# Mutating a minibinder against a FeoA-like domain

The target is the ferrous iron transporter FeoA-like domain-containing protein from a Gemmatimonadota bacterium.

Target sequence: MTFDFILRYVEMRPIQSANHDPTATEPHLVDITLREVVELVRIDLPADQMEPLLERGLLPGCQLCPVRQSPSGDPIVMVDGTLLAIRHEVARCLCVRRPGSNGA

Starting minibinder: MPKRRIREYIEVPIESEDELDKVWEYVREFYDDDGPLSISLVDEKNGLKARVYVDNDEIIKEISKILKEAGFDVDLKIEPGLRIRELKNQ

Backbone model:
Amino acid sequence: MTFDFILRYVEMRPIQSANHDPTATEPHLVDITLREVVELVRIDLPADQMEPLLERGLLPGCQLCPVRQSPSGDPIVMVDGTLLAIRHEVARCLCVRRPGSNGA
Amino acid sequence: MPKRRIREYIEVPIESEDELDKVWEYVREFYDDDGPLSISLVDEKNGLKARVYVDNDEIIKEISKILKEAGFDVDLKIEPGLRIRELKNQ
Repeated sequence: MTFDFILRYVEMRPIQSANHDPTATEPHLVDITLREVVELVRIDLPADQMEPLLERGLLPGCQLCPVRQSPSGDPIVMVDGTLLAIRHEVARCLCVRRPGSNGA
Repeated sequence: MPKRRIREYIEVPIESEDELDKVWEYVREFYDDDGPLSISLVDEKNGLKARVYVDNDEIIKEISKILKEAGFDVDLKIEPGLRIRELKNQ
């Protein structure tokens, strides 16, 4: 993955519209039941924190599956066949979708 | 395609996937500016390893020290593709 791709993704992220229903909850990785397979939609982090995750393969469109938690409560996640430990503060910012939701 | 910097990483031989969690518990303490946000499991022909990418020489040394004090073996590696440090830095 090149720096240009990461920079373009960061610059092209949509700004959430103010007319969004504030009670509507988009699922994030921390909301997902263990062993549930989901798709990464976007990373809601500043560029400095987003770029290292993108370099590790946490790209929009990849599959995520939380398999357990570490002792500190951080998710251990299968990401396209690779097992990663991710800070829960970061996982809270990984927007995901379940298969078949929103027709997508 | 832009030329990537040489990236150093730590590999920590482990005996099971559960030890990934133990290694992570030490690594997560370095959350600050240049600390790793994640670590990965690597399953290669010579065994399981925890891999930690850190783009900061002082943080990588601190993590290595703590892991060694905790009883893990720690190998410093250079990302494949640009091997100048791998060939001559030892």

All structures and effects on binding described here are computed, and none has been tested by experiment.

## Leu20 to Phe and Gly81 to Val

The mutant combining Leu20 to Phe and Gly81 to Val ranks better than the starting design. In the binder's first helix, Leu20 only grazes target Ile76 and Leu83, whereas Phe20 rests against Leu84 and Ala85 on a target strand. Nearby, binder Glu17 trades a backbone hydrogen bond for a salt bridge with target Arg68. Loop position 81 makes no lasting contact in either design.

The larger ring plausibly fills a hydrophobic patch better, but the two mutations are not tested apart. Both enter the baseline, the best design so far.

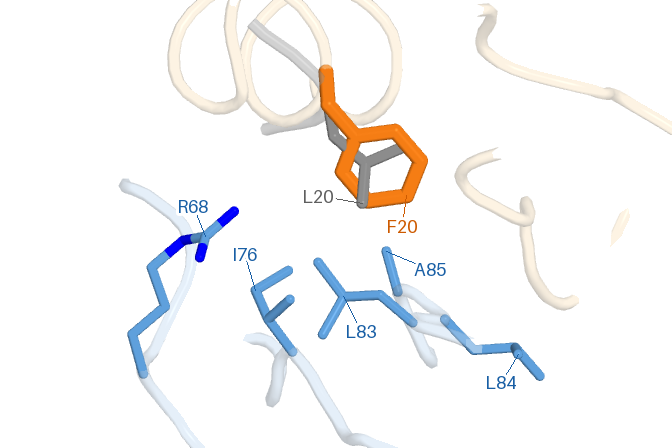
Leu20 to Phe, with the old side chain in gray, the new one in orange, and target Arg68, Ile76, Leu83, Leu84 and Ala85 in blue. The close-ups each come from a single predicted structure, whose polar contacts are dashed; some don't hold up in repeat predictions, and the text doesn't count them.

## Glu25 to Ile

Glu25 to Ile is predicted to be tolerated, with no gain. From the first helix, Glu25 hydrogen bonds to target Ser70 and Ser72, but it also lies near the negative charge of target Asp74. Isoleucine gives up those bonds and only brushes target Pro71. Relief of the repulsion may offset the lost bonds. The baseline keeps Glu25.

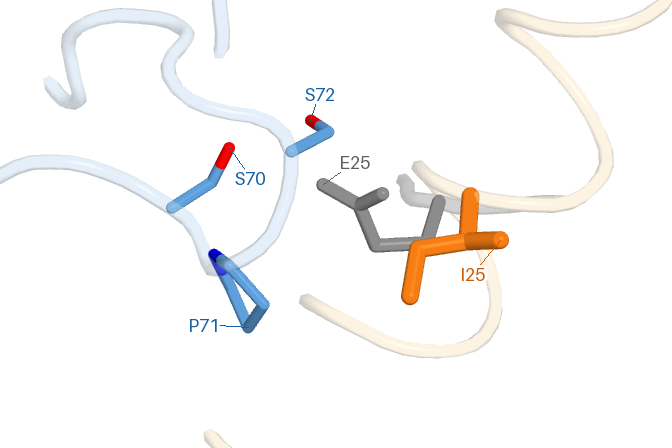
Glu25 to Ile beside target Ser70, Pro71 and Ser72.

## Leu82 to Ala

Predicted affinity is essentially unchanged by Leu82 to Ala. Neither side chain at this binder loop position holds a contact with the target, so trimming it appears to cost the interface nothing. The mutation is not carried forward.

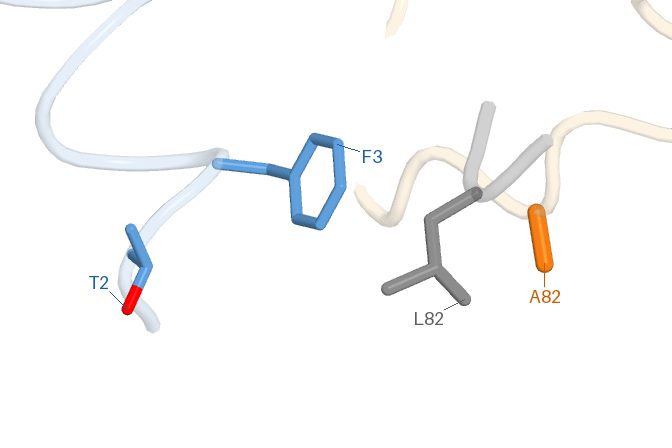
Leu82 to Ala, shown with target Thr2 and Phe3.

## Lys88 to Phe

Lys88 to Phe ranks level with the baseline. The residue lies in the binder's C-terminal loop, where neither the charged chain nor the aromatic ring finds a steady partner on the target. Lys88 stays.

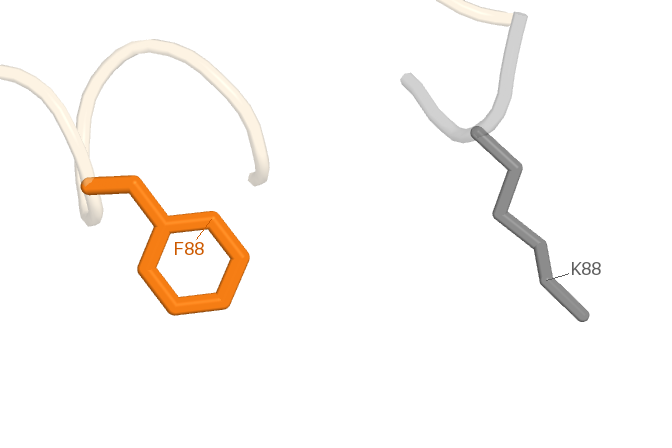
Lys88 to Phe, with the old binder laid onto the new pose and no target residue near enough to draw.

## Trp24 to Arg

Trp24 to Arg is predicted to be severely damaging. In the baseline, this first-helix tryptophan hydrogen bonds to target Asp74 and lies against Asp74, Ala85, Ile86 and Arg87. The mutant cannot be placed reliably on the target, so its contacts are unknown.

Arginine could in principle pair with the aspartate, but it lacks the broad indole surface and would bring a positive charge close to target Arg87. Either could explain the result. Trp24 is retained.

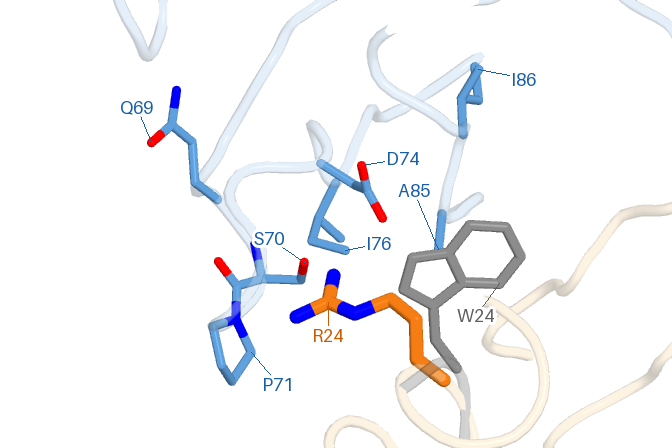
Trp24 to Arg, laid onto the earlier design's pose, among target residues including Asp74, Ile76, Ala85 and Ile86.

## Glu25 to Tyr

The calculation is indifferent to Glu25 to Tyr. The tyrosine makes no persistent contact, so this position loses both its bonds to the target serines and its repulsion with target Asp74. Elsewhere, binder Arg28 gains a hydrogen bond to target Ser72, and binder Tyr53 gains one to target Arg56, which may help compensate. The baseline is unchanged.

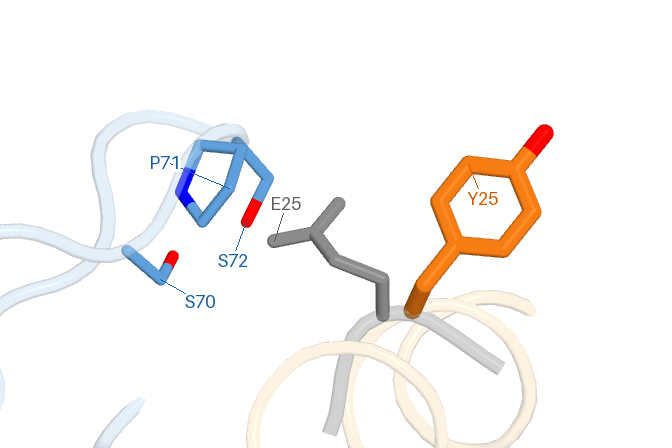
Glu25 to Tyr near target Ser70, Pro71 and Ser72.

## Leu87 to Tyr

With Leu87 to Tyr, the binder is about as likely to bind as before, by the model. Leucine in this C-terminal loop has no stable contact, while tyrosine reaches target Leu54 and Leu59. The added hydrophobic contact brings no evident benefit, and the mutation is set aside.

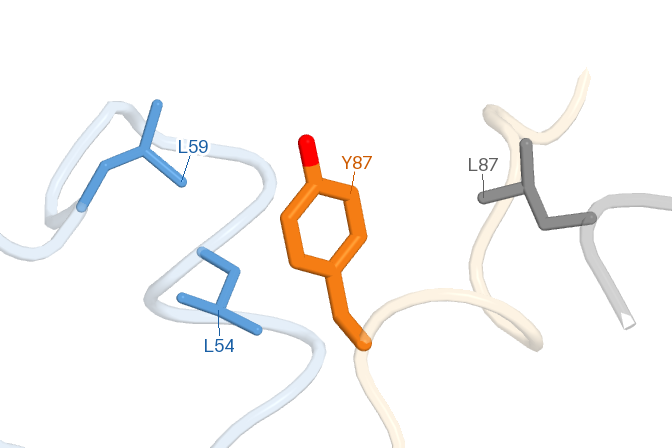
Leu87 to Tyr with target Leu54 and Leu59, the old binder laid onto the new pose.

## Asp21 to Glu

Asp21 to Glu is predicted to be neutral. Both acids form a salt bridge from the first helix to target Arg68. The longer glutamate also leans on that arginine and on target Ile76. Binder Asp18 gains its own bridge to the arginine, while binder Glu17 stops packing against it. The charge pairing seems adequately served already, and Asp21 remains.

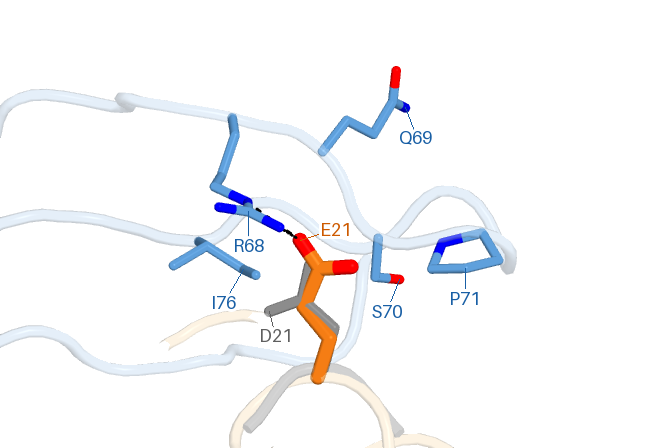
Asp21 to Glu facing target Arg68, Gln69, Ser70, Pro71 and Ile76.

## Glu25 to Leu and Leu37 to Met

Together, Glu25 to Leu and Leu37 to Met rank about the same as the baseline. Leu25 touches target Ser72 without the former hydrogen bonds. In a binder loop, Leu37 sits against target Gln49, Leu53 and Val90 and shares a backbone hydrogen bond with target Arg87. Methionine preserves all of this and adds target Pro52, suggesting that a flexible aliphatic chain suits the site. Neither mutation is kept.

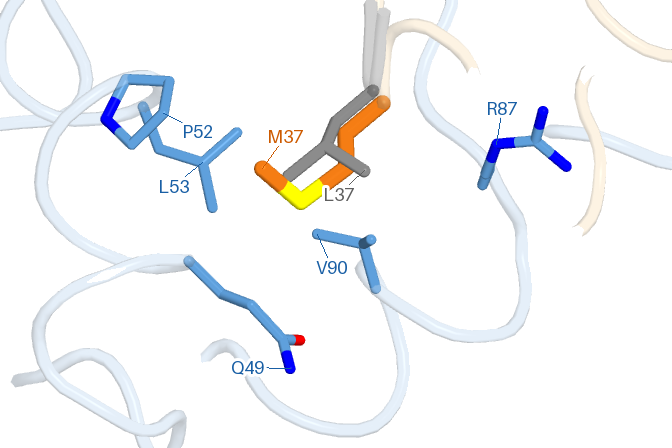
Leu37 to Met among target Gln49, Pro52, Leu53, Arg87 and Val90.

## Glu25 to Ile and Leu37 to Phe

Predicted affinity is lower for Glu25 to Ile combined with Leu37 to Phe. Ile25 has no regular contact. Phe37 loses leucine's packing and its backbone bond to target Arg87, and merely skims target Ala85, Ile86 and Arg87 as the binder moves.

Because Glu25 to Ile alone is tolerated, the phenylalanine is the likelier cause. Its rigid ring may not fit where leucine and methionine do. The baseline stands.

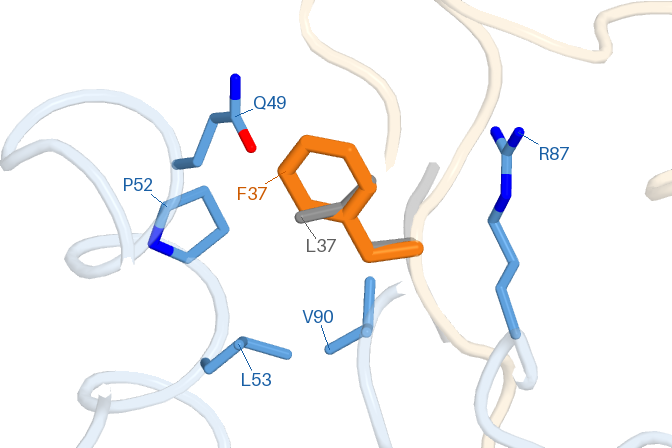
Leu37 to Phe with target Gln49, Pro52, Leu53, Arg87 and Val90.

## Arg28 to Lys and Leu41 to Ile

The pair Arg28 to Lys and Leu41 to Ile is strongly disfavored by the calculation. In the first helix, Lys28 keeps the salt bridge to target Asp74 and the backbone hydrogen bond involving target Arg87. In the second strand, Ile41 keeps both backbone pairing and packing with target Leu83.

Some packing by binder Phe20, Tyr31 and Leu37 disappears, but the contacts do not readily explain so large a drop. Neither mutation can be singled out, and both are discarded.

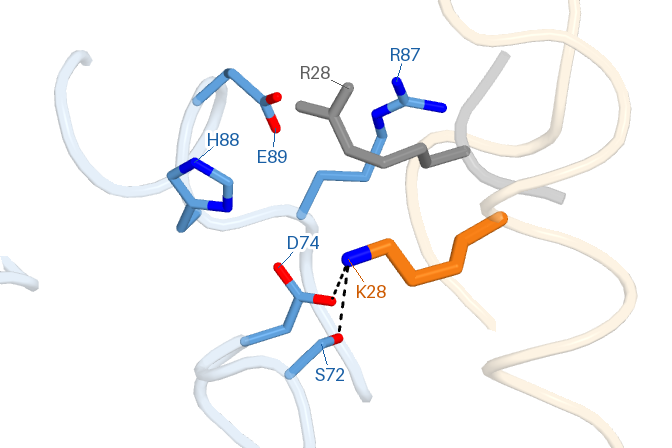
Arg28 to Lys beside target Ser72, Asp74, Arg87, His88 and Glu89.

## Arg28 to Met

Arg28 to Met ranks worse than the baseline. Methionine lies against target Asp74 and Arg87 and removes the repulsion with the latter, but the salt bridge to Asp74 and the backbone hydrogen bond with Arg87 are gone. Those polar interactions appear to be worth more than the repulsion costs. Arg28 stays.

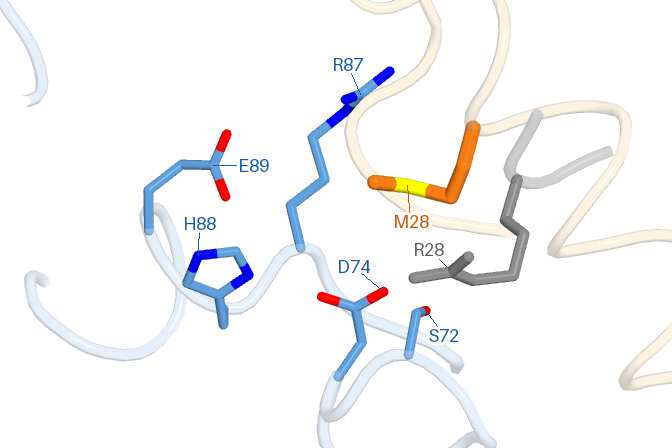
Arg28 to Met with target Ser72, Asp74, Arg87, His88 and Glu89.

## Glu17 to Leu and Ile39 to Phe

The mutant carrying Glu17 to Leu and Ile39 to Phe is much less likely to bind, by the model. Leu17, in the first helix, still touches target Arg68 but cannot form the salt bridge. Phe39, in the second strand, keeps the backbone bond to target Ala85 and now packs against that residue. The binder shifts, and its Phe20 loses contact with target Leu84 and Ala85.

The lost charge pair, competition between the two rings, or both could be responsible. Neither mutation is adopted.

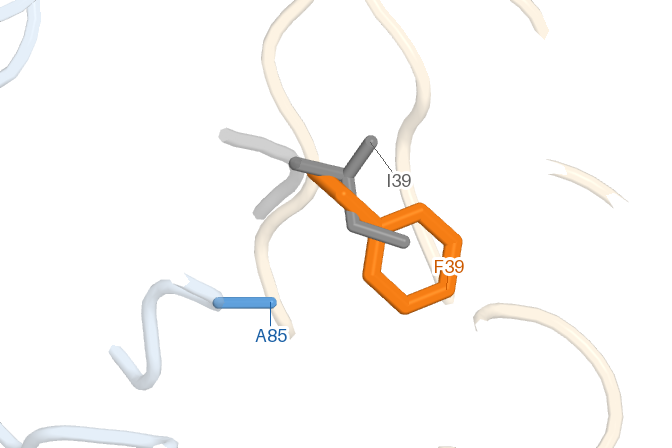
Ile39 to Phe next to target Ala85.

## Trp24 to Phe

Trp24 to Phe gives a far lower predicted affinity. The smaller ring contacts target Ser70, Asp74 and Ala85, but it no longer reaches Ile86 or Arg87 and has no NH to donate to Asp74. The binder repositions, and its Arg28 changes several partners.

Taken with the arginine mutant, this suggests that the site needs both the size and the hydrogen bond donor of an indole. The baseline keeps its tryptophan.

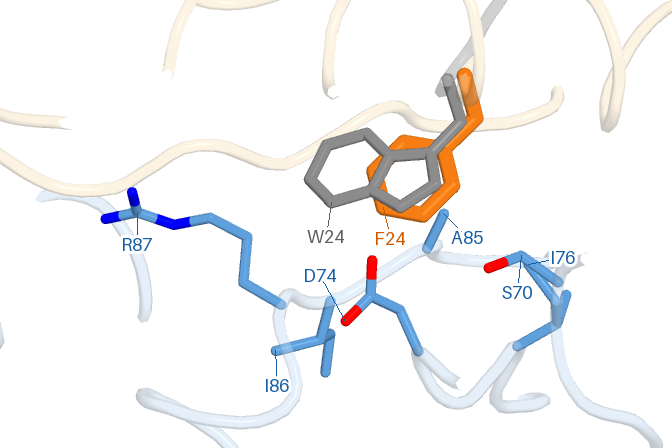
Trp24 to Phe amid target Ser70, Asp74, Ile76, Ala85, Ile86 and Arg87.

## Tyr31 to Gln

Tyr31 to Gln is predicted to be advantageous. The loop tyrosine rests on target Arg87, whereas glutamine makes no sustained contact. The binder settles differently, bringing its Pro36 onto target Val90 and its Ile39 onto target Ala85. Meanwhile, binder Leu37 leaves target Gln49 and Leu53, and binder Phe20 leaves target Leu84.

Removing the ring may let the loop and strand seat better, although the contacts show losses as well as gains. Gln31 joins the baseline.

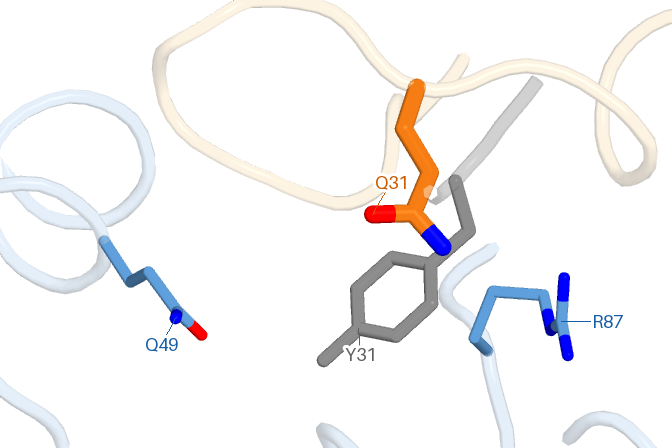
Tyr31 to Gln near target Gln49 and Arg87.

## Ile39 to Leu

The calculation favors Ile39 to Leu over the updated baseline. This strand residue keeps its backbone hydrogen bond with target Ala85 but stops packing against it. The pose changes, and binder Ile84 loses contact with target Glu55.

These contacts do not account for the improvement, though moving the side chain's branch away from the backbone might ease the fit. Leu39 is carried forward.

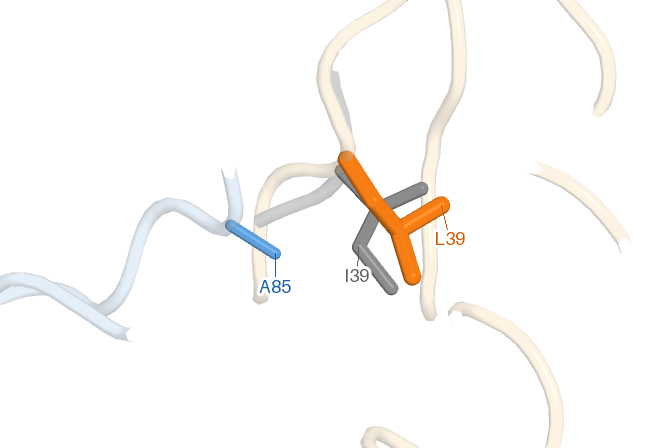
Ile39 to Leu beside target Ala85.

## Ser40 to Val

Ser40 to Val is predicted to be damaging. Serine in the second strand makes only glancing contact with target Arg56, Leu83 and Leu84. Valine adds a similarly faint touch on target Thr82, and the binder moves without gaining firm packing. A small polar residue may suit this spot better, but the contacts give no clear cause. Ser40 is retained.

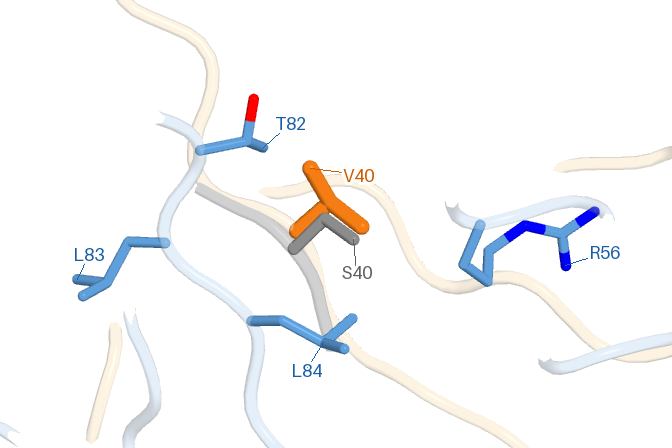
Ser40 to Val with target Arg56, Thr82, Leu83 and Leu84, the old binder laid onto the new pose.

## Leu39 to Phe and Ser40 to Lys

Leu39 to Phe with Ser40 to Lys ranks far worse. In an altered pose, Phe39 keeps the backbone bond and adds packing with target Ala85, while Lys40 lies against target Leu84. Target Arg56 gains a salt bridge with binder Glu79 but also comes close to the like charge of binder Arg7.

Extra bulk on this strand may disturb its seating, though the two mutations cannot be separated. Both are dropped.

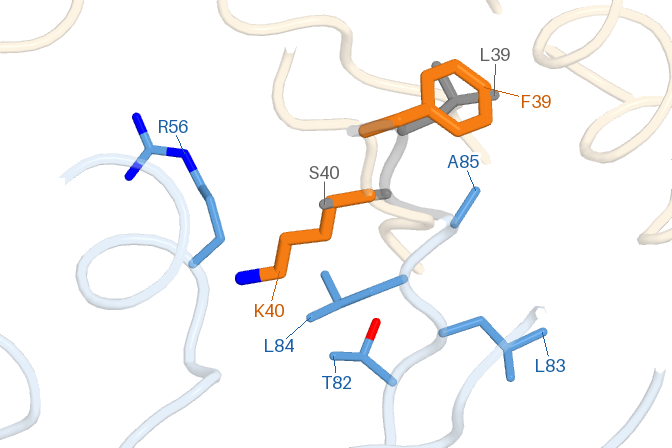
Leu39 to Phe and Ser40 to Lys opposite target Arg56, Thr82, Leu83, Leu84 and Ala85.

## Arg85 to Gly

Arg85 to Gly leaves predicted affinity about where it is. The pose moves, but neither residue at this binder loop position engages the target consistently, which fits the neutral outcome. The baseline keeps Arg85.

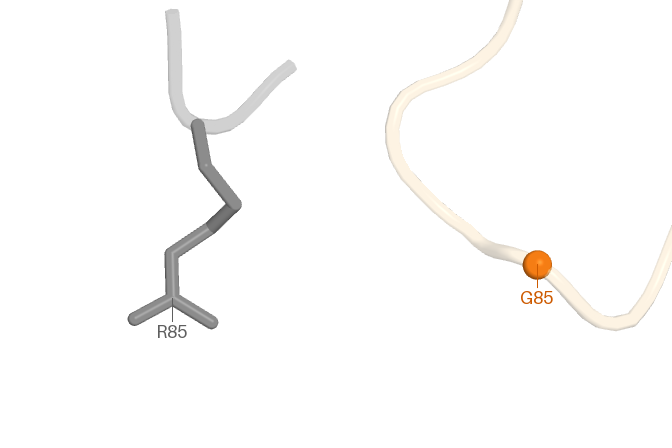
Arg85 to Gly, with the old binder laid onto the new pose and no target residue within drawing range.

## The final design and what the target wants

The best design carries Leu20 to Phe, Tyr31 to Gln, Ile39 to Leu and Gly81 to Val. It ranks far better than the start, and its interface is predicted with confidence.

Final sequence: MPKRRIREYIEVPIESEDEFDKVWEYVREFQDDDGPLSLSLVDEKNGLKARVYVDNDEIIKEISKILKEAGFDVDLKIEPVLRIRELKNQ

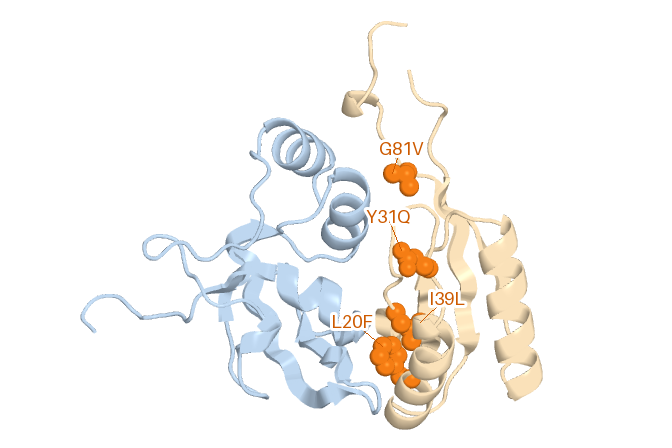
The final complex, with the target in pale blue, the binder in pale orange and the side chains that differ from the start as orange spheres.

The predictions favor a binder helix that presents Trp24 and Arg28 to target Asp74 and Arg87, along with acidic residues at 17 and 21 facing target Arg68. They also favor Phe20 and Val81, tested only as a pair. In the final model, Phe20 covers target Ile76 and Ala85, and Val81 meets target Phe3.

Beside the helix, binder positions 39 and 41 pair through their backbones with target Ala85 and Leu83. The preferred strand has leucine at both, with a small serine between them. In the preceding loop, the calculation prefers glutamine to tyrosine at 31, and leucine or methionine to phenylalanine at 37.

The predictions argue against replacing Trp24, removing the charge at 28 or enlarging Ser40. Phe39 appears in two strongly disfavored double mutants and merits caution, as does the seemingly conservative pairing of Lys28 with Ile41. Binder positions 25, 82, 85, 87 and 88 accept the mutations tried, with no predicted gain.